# Reading a minibinder interface on pectinesterase

The target is a pectinesterase from rosid plants, an enzyme that removes methyl esters from cell wall pectin. The sequence used here may be a single domain of the protein.

Target sequence: MTTAVGDGFIAQDIWFQNTAGPQKHQAVALRVGADQSVINRCRIDAYQDTLYAHSLRQFYRDCYITGTVDFIFGNAAVVFQNCRIVARKPMSGQNNMITAQGREDPNQNTATSIQNCNVIASSDLGPVKGSVKTFLGRPWKEYSRTVFMQSNLGDHIDPAGWSPWKEIKA

The starting minibinder has 65 residues: QYLTIGDKLIDIASYNYVREPIVIKYRFKDEDGGEEELVEATIERMPDGYIRIAYRPITEDELNN

This is the structural model for those sequences.
């Protein structure tokens, strides 16, 4: 995977991709652990675990982000603004989870904030969205904190909104 | 303003001058556990101006060629 290092990291017009098929499970396209990072007009695509917003303060603007299971995860203080967040078709038996936020200490000032984004289904998910569940996210850690605001949520998003963490381990 | 690909530190700005794809093959093991992966990273300037950094799994034979 690609890892961003160094405070004040700026990526613009880069396409981060992991082409591992969905049967390979965890396939990170981009990991960011640099404070005050800005990711502008980038494409970030894979299946499971596409974007690892690992830690520190991060800002994503005008990005195209795709995935299936837990595809935006980590414990950064992160904002996604004006992004397209696209759920793809997962493996048979899997459900999509857009986020998996990893705040485990109530004193951490972290959260995943998704503002003014379009949350949509890819063309391969559309035909099966009646049988494949897609959730806004699931709590990775005890104090998980995720907020969607001012965002368009497609009809592929399950009415329950959120999924419990243990479904994968069963 | 650098990216890490395997054990290589990559300056994205330098890729504005590259005409051919750059391919980096390496072994990767997540420090959080898991199996060792054999990975190929391809860095390529796309016709629309994007720099593409694409990862795919590879075999032992592919790593050594």
């Amino acid at each position: 995977m690609t890892t961003a290092v160094g405070d004040g990291f700026i990526a613009q017009d880069i396409w981060f991709q992991n082409t591992a098929g969905p049967q390979k499970h965890q396939a990170v396209a981009l990991r960011v652990g640099a404070d005050q990072s800005v990711i502008n007009r980038c494409r970030i695509d894979a299946y499971q675990d596409t974007l690892y917003a690992h830690s520190l303060r991060q800002f994503y603007r005008d990005c195209y982000i795709t995935g299936t299971v837990d595809f935006i995860f980590g414990n950064a203080a992160v904002v996604f603004q004006n992004c397209r967040i696209v759920a793809r078709k997962p493996m048979s038996g899997q459900n999509n989870m857009i986020t998996a936020q990893g705040r485990e200490d109530p004193n951490q000032n972290t959260a995943t904030s998704i503002q003014n984004c379009n949350v949509i289904a890819s063309s391969d998910l559309g035909p099966v969205k009646g049988s494949v569940k897609t959730f806004l996210g699931r709590p990775w850690k005890e104090y998980s904190r995720t907020v969607f605001m001012q965002s368009n949520l497609g009809d592929h998003i399950d009415p329950a909104g959120w999924s419990p963490w243990k479904e994968i381990k069963a | 303003q650098y990216l890490t690909i395997g054990d290589k530190l990559i300056d994205i700005a330098s890729y504005n001058y590259v005409r051919e794809p750059i391919v980096i093959k390496y072994r990767f093991k997540d420090e959080d556990g898991g199996e060792e992966e054999l990975v190929e990273a391809t860095i390529e300037r796309m016709p629309d101006g994007y720099i593409r950094i694409a990862y795919r799994p590879i075999t032992e034979d592919e790593l050594n060629n």

The site lies mainly along the target's first twenty residues. It includes the strand segments T3 to V5 and I14 to N18, their adjoining loops, and nearby R41 and R43. Strands 1 and 5 of the binder pair with these segments through backbone hydrogen bonds.

All structures and binding outcomes described here are computed, and none is measured. Each design makes one substitution in the current lead, meaning the best design so far, and is compared with it.

## 1. Y50→D

Binder Y50, on strand 5, rests against target D13, I14, W15 and R43 and hydrogen bonds to the backbone of target R41. With aspartate here, the design scores far below the start.

No reliable bound arrangement emerges. A short, charged side chain probably cannot replace the ring's broad packing, and it may repel target D13.

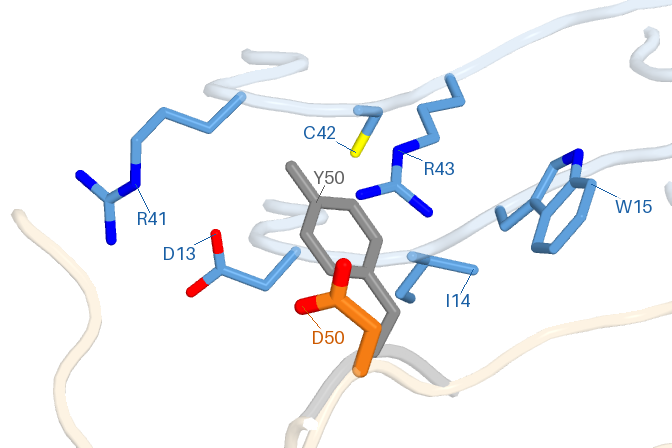
Y50→D is overlaid on the earlier pose, with the old side chain gray, the new one orange, and target D13, I14, W15, R41, C42 and R43 blue. Only one of the repeated predictions is pictured each time, with dashes for its possible hydrogen bonds; the text counts only contacts that most of the models share.

## 2. I51→W

Binder I51, next along strand 5, pairs its backbone with target D13 and W15. Tryptophan is predicted to impair binding severely.

The binder can no longer be placed with confidence. Although the original contacts use only the backbone, a bulky ring could disturb the strand geometry they require.

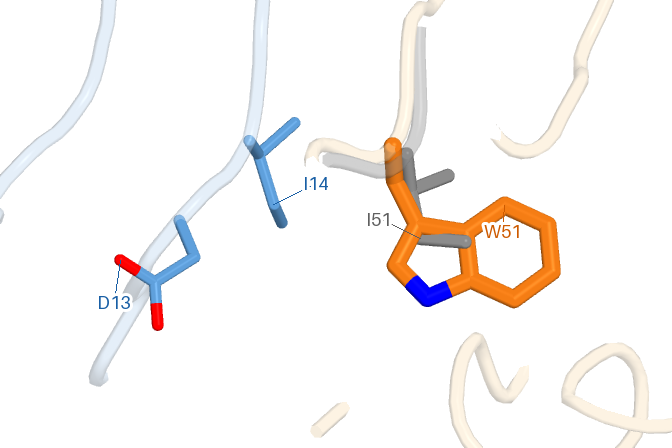
I51→W is shown with target D13 and I14.

## 3. Y2→R

On strand 1, binder Y2 shares backbone hydrogen bonding with target V5. The arginine design comes out behind in the prediction.

Its docking is uncertain, so contacts cannot explain the loss. Tyrosine favors strands and may help this one hold its shape.

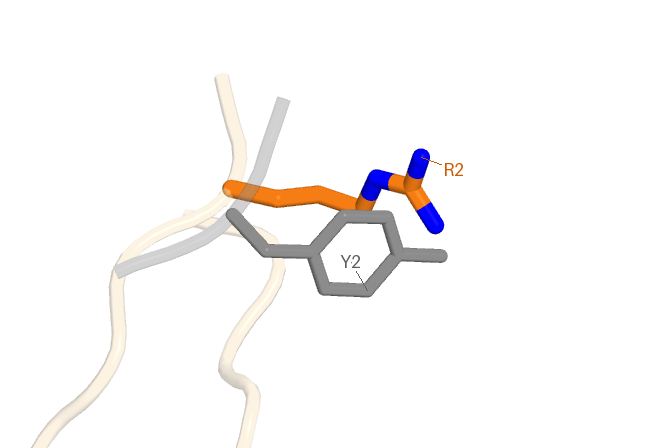
Y2→R is shown with no target residue close enough to draw.

## 4. Y50→F

This substitution removes the hydroxyl from binder Y50, which bonds to the target's R41 backbone and lies against its D13, I14, W15 and R43. The change is predicted to be neutral, and the start remains the current lead.

Phenylalanine keeps the packing and loses the hydrogen bond. Set beside the aspartate result, this suggests that the ring supplies most of the position's value.

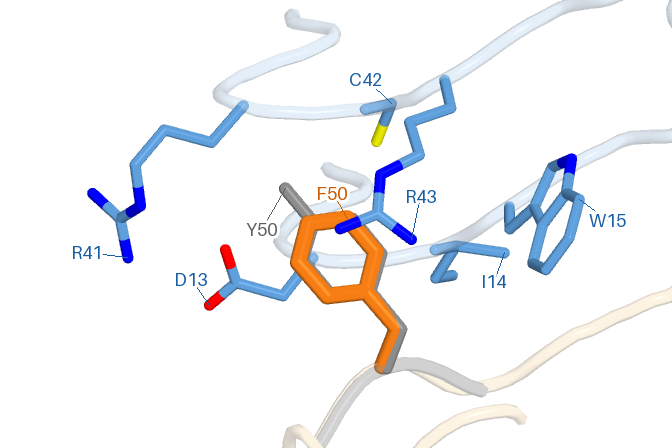
Y50→F appears among target D13, I14, W15, R41, C42 and R43.

## 5. I51→H

Histidine replaces binder I51, the backbone partner of target D13 and W15. The modelled interaction gets weaker.

There is no dependable complex to inspect. Both histidine and tryptophan put a rigid ring where an aliphatic chain sits, so shape may be the shared problem.

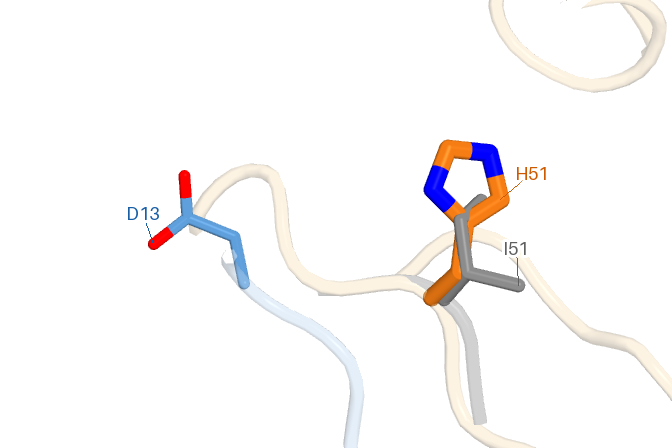
I51→H is shown beside target D13.

## 6. T4→R

Binder T4, on strand 1, pairs with the backbone of target T3. Arginine is predicted to improve binding, and this design becomes the current lead.

The pairing persists. Elsewhere, binder Q1 gains packing against target G8 and binder Y50 against target R41, while binder I12 loses touch with target I14. Arginine itself adds no contact in this model, leaving the cause of the gain unclear.

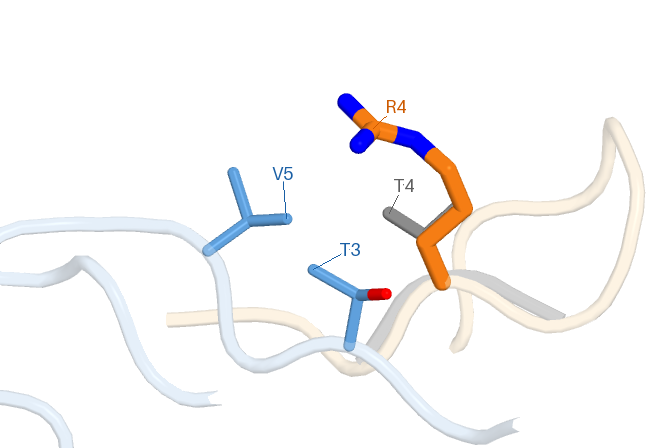
T4→R is shown with target T3 and V5.

## 7. I53→T

Binder I53, on strand 5, sets its side chain against target I14 and F16 while its backbone pairs with target W15 and Q17. Threonine scores far below the current lead.

The prediction settles on no trustworthy placement. Threonine retains the branching that suits strands but is smaller and polar, which points to lost hydrophobic packing as the likely cost.

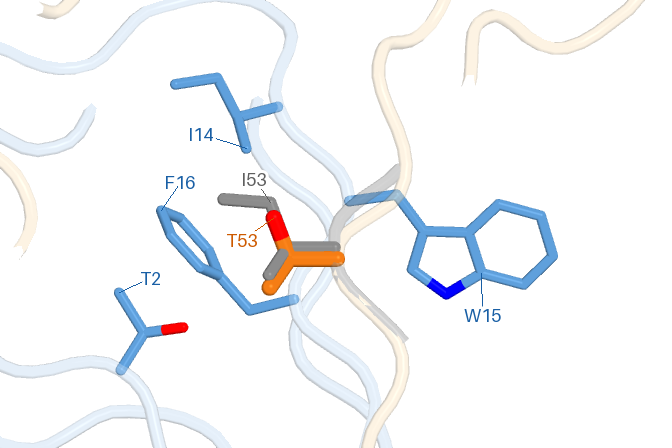
I53→T appears with target T2, I14, W15 and F16.

## 8. Q1→V

The binder's first residue, Q1, touches target G8 and F9 and hydrogen bonds to the target backbone at G8 and I10. Valine is predicted to be deleterious.

It contacts target F9 and I10 without those hydrogen bonds. Binder L9 now meets target V5, and binder I12 trades target F9 for I14. The new packing apparently does not compensate for glutamine's polar contacts with the loop.

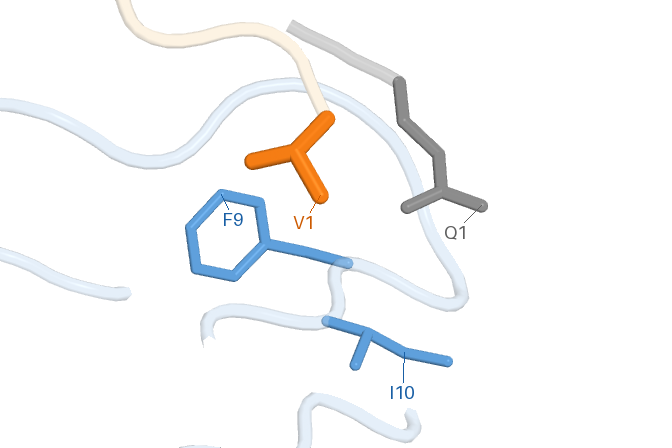
Q1→V is shown near target F9 and I10, with the old binder overlaid on the new pose.

## 9. L3→Q

From strand 1, binder L3 nestles among target T2, A4, F9 and F16. With glutamine, the modelled interaction gets much weaker.

No convincing bound structure results. These surroundings are largely nonpolar, and burying an amide there probably costs hydrogen bonds to water without replacing them.

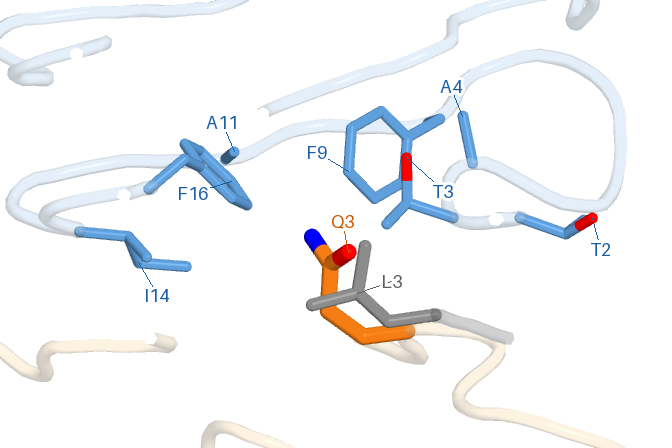
L3→Q is shown among target T2, T3, A4, F9, A11, I14 and F16.

## 10. I51→M

Methionine takes the place of binder I51, whose backbone bonds to target D13 and W15. The design scores about level with the current lead, so isoleucine stays.

Strand pairing survives, binder R52 gains a hydrogen bond to target Q17, and binder Q1 loses its packing against target G8. A flexible, nonpolar chain seems acceptable where the two rings are not.

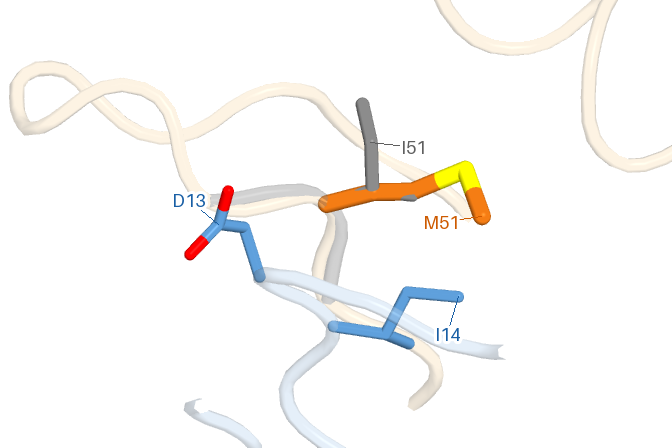
I51→M appears beside target D13 and I14.

## 11. Y55→T

Binder Y55, on strand 5, lies against target M1, T2 and N18 and hydrogen bonds to the first two, while its backbone bonds to target Q17 and T19. Threonine comes out ahead in the prediction and is carried forward alongside T4→R.

Only the bonds to target Q17 and T19 remain at this position. However, binder I12 gains contact with target A11 and I14, and binder R52 bonds to target Q17. Removing the large ring may let the wider interface settle, so a residue with many contacts is not necessarily the best fit.

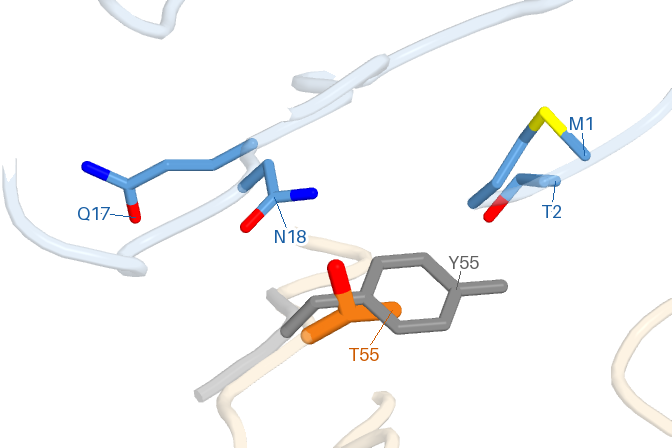
Y55→T is shown with target M1, T2, Q17 and N18.

## 12. R4→N

In the current lead, binder R4 both pairs with target T3 and leans against it. Asparagine is predicted to impair binding.

Backbone pairing holds, but the packing disappears, and binder I12 loses target F9, A11 and I14. Asparagine's shorter reach and low preference for strands could both contribute.

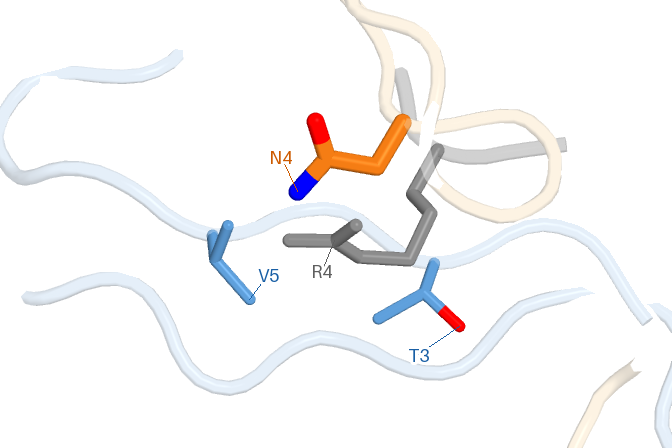
R4→N is shown beside target T3 and V5.

## 13. Q1→E

Binder Q1 touches target F9 in the model of the current lead. Glutamate, similar in shape but negatively charged, scores below it.

The new residue contacts target I10 and bonds to its backbone, while the F9 contact goes and binder I12 loses target A11. Since valine also falls behind, a neutral amide may suit this loop best.

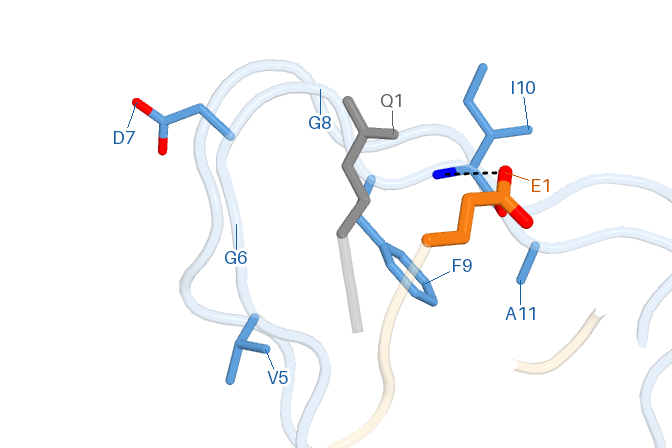
Q1→E appears with the target stretch from V5 to A11.

## 14. Y50→R

Binder Y50 now covers target D13, I14, W15, R41 and R43, and still bonds to the R41 backbone. Arginine makes the modelled interaction weaker.

It retains target D13, I14 and W15 but loses both target arginines, and the salt bridge from binder D48 to target R43 breaks. Charge repulsion, together with loss of the ring, is a plausible cause.

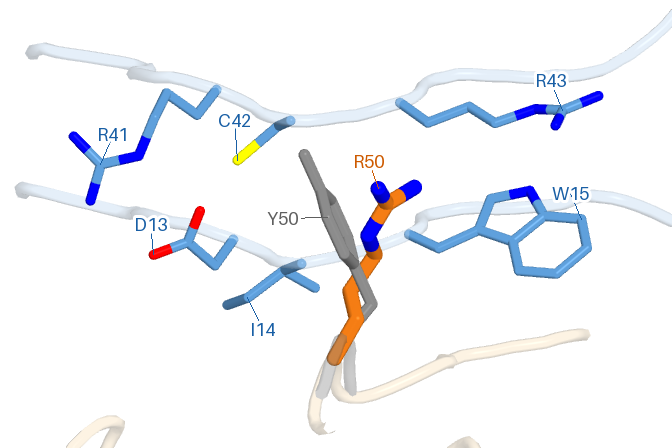
Y50→R is shown among target D13, I14, W15, R41, C42 and R43.

## 15. T55→E

Binder T55 meets the target only through backbone bonds to Q17 and T19. Glutamate is predicted to be beneficial and replaces threonine in the current lead.

It keeps those bonds, touches target M1 and hydrogen bonds to the target backbone at M1 and T2. Binder I5 also reaches target T2. Glutamate may recover tyrosine's polar contacts without its bulk. If the target chain extends further in the full protein, these surroundings could differ.

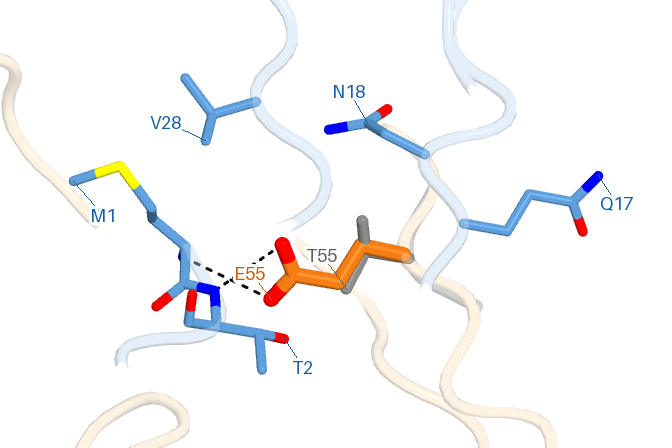
T55→E is shown with target M1, T2, Q17, N18 and V28.

## 16. Y2→R

Binder Y2 still pairs with target V5, and its substitution is now tested with T4→R / Y55→E in place. The design comes out far behind in the prediction.

The binder shifts, and the new arginine makes no lasting target contact. Binder Q1 loses target F9 and I10, and binder I5 loses target T2. Losses in both backgrounds suggest that tyrosine helps position strand 1.

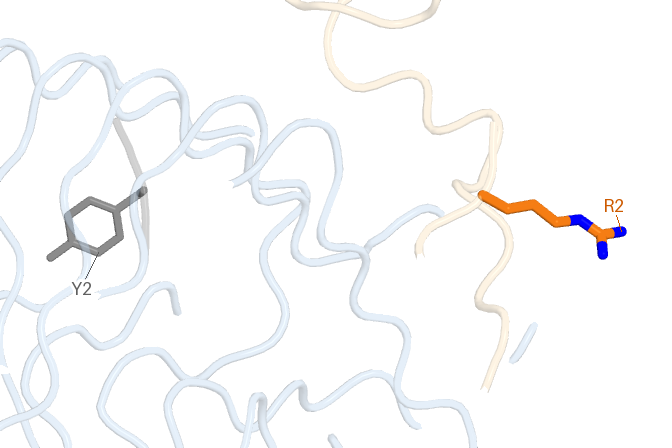
Y2→R is shown with the old binder overlaid on the new pose and no target residue near enough to draw.

## 17. M46→T

Binder M46 reaches from strand 4 to the side of target W15. Threonine is predicted to be strongly deleterious.

The bound geometry becomes uncertain. Methionine's long, pliable chain fits well against aromatic rings, and threonine is probably too short and polar to do the same.

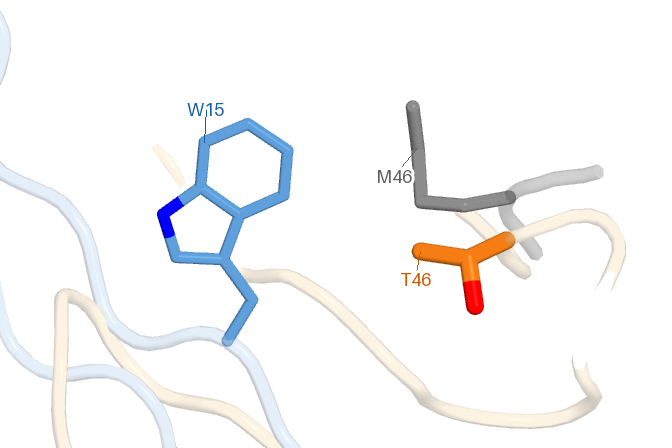
M46→T is overlaid on the earlier pose beside target W15.

## 18. R52→F

On strand 5, binder R52 lies along target W15 and hydrogen bonds to target Q17. The phenylalanine design scores far below the current lead.

It yields no reliable docking. Arginine can lay its positive charge against a tryptophan ring while donating hydrogen bonds, and losing that combination may explain why a hydrophobic ring is no substitute.

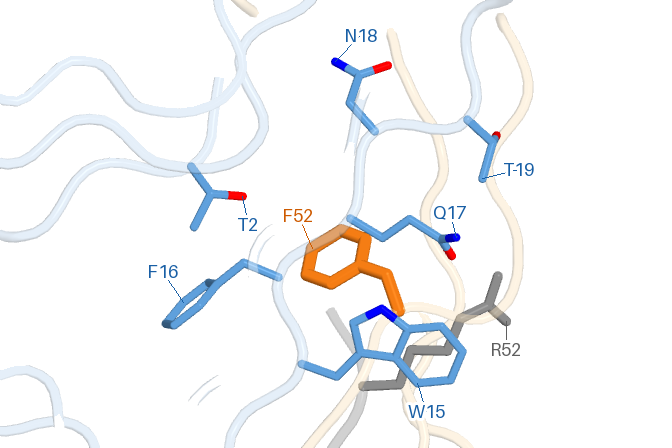
R52→F is overlaid on the earlier pose with target T2 and W15 through T19.

## 19. Y15→L

Binder Y15, in helix 1, has no consistent contact with the target. With leucine, the modelled interaction gets stronger, and the substitution is kept.

Leucine reaches target I14, although binder R52 loses its hydrogen bond to target Q17. The compact aliphatic chain likely extends the hydrophobic patch formed by binder I12 and I53.

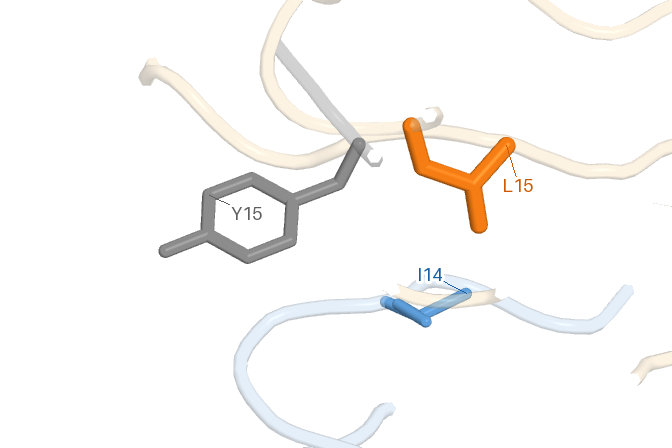
Y15→L is shown beside target I14.

## What this target wants from a binder

The best design overall is design 19, which carries T4→R / Y15→L / Y55→E. It scores far above the start, and its interface is predicted with confidence.

Final sequence: QYLRIGDKLIDIASLNYVREPIVIKYRFKDEDGGEEELVEATIERMPDGYIRIAERPITEDELNN

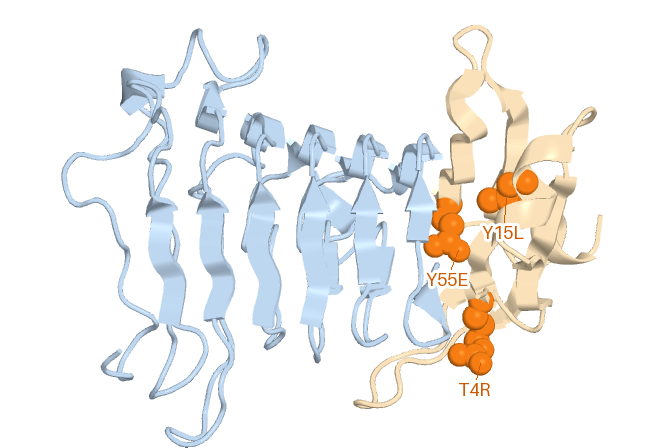
The final complex shows the target in pale blue and the binder in pale orange, with the T4→R / Y15→L / Y55→E side chains as orange spheres.

The predictions favor a binder that pairs strand 1 with target T3 and V5, and strand 5 with target D13, W15, Q17 and T19. They also favor hydrophobic side chains against target F9, I14 and F16, supplied by binder L3, I53 and L15. Polar replacements at binder positions 3 and 53 carry large predicted costs.

Around target W15, the models prefer methionine at binder position 46, arginine at 52 and an aromatic ring at 50, where tyrosine and phenylalanine fare alike. Near the start of the target chain, glutamate ranks above threonine at binder position 55, and threonine above tyrosine. At the binder's own N-terminal end, the favored residues are glutamine at 1, tyrosine at 2 and arginine at 4.

Among the binder substitutions tested, the predictions argue against either charge at 50, a short polar chain at 46, phenylalanine at 52 and arginine at 2. They also disfavor rings at 51, where isoleucine or methionine serves: even a position that meets the target only through its backbone can be selective about its side chain.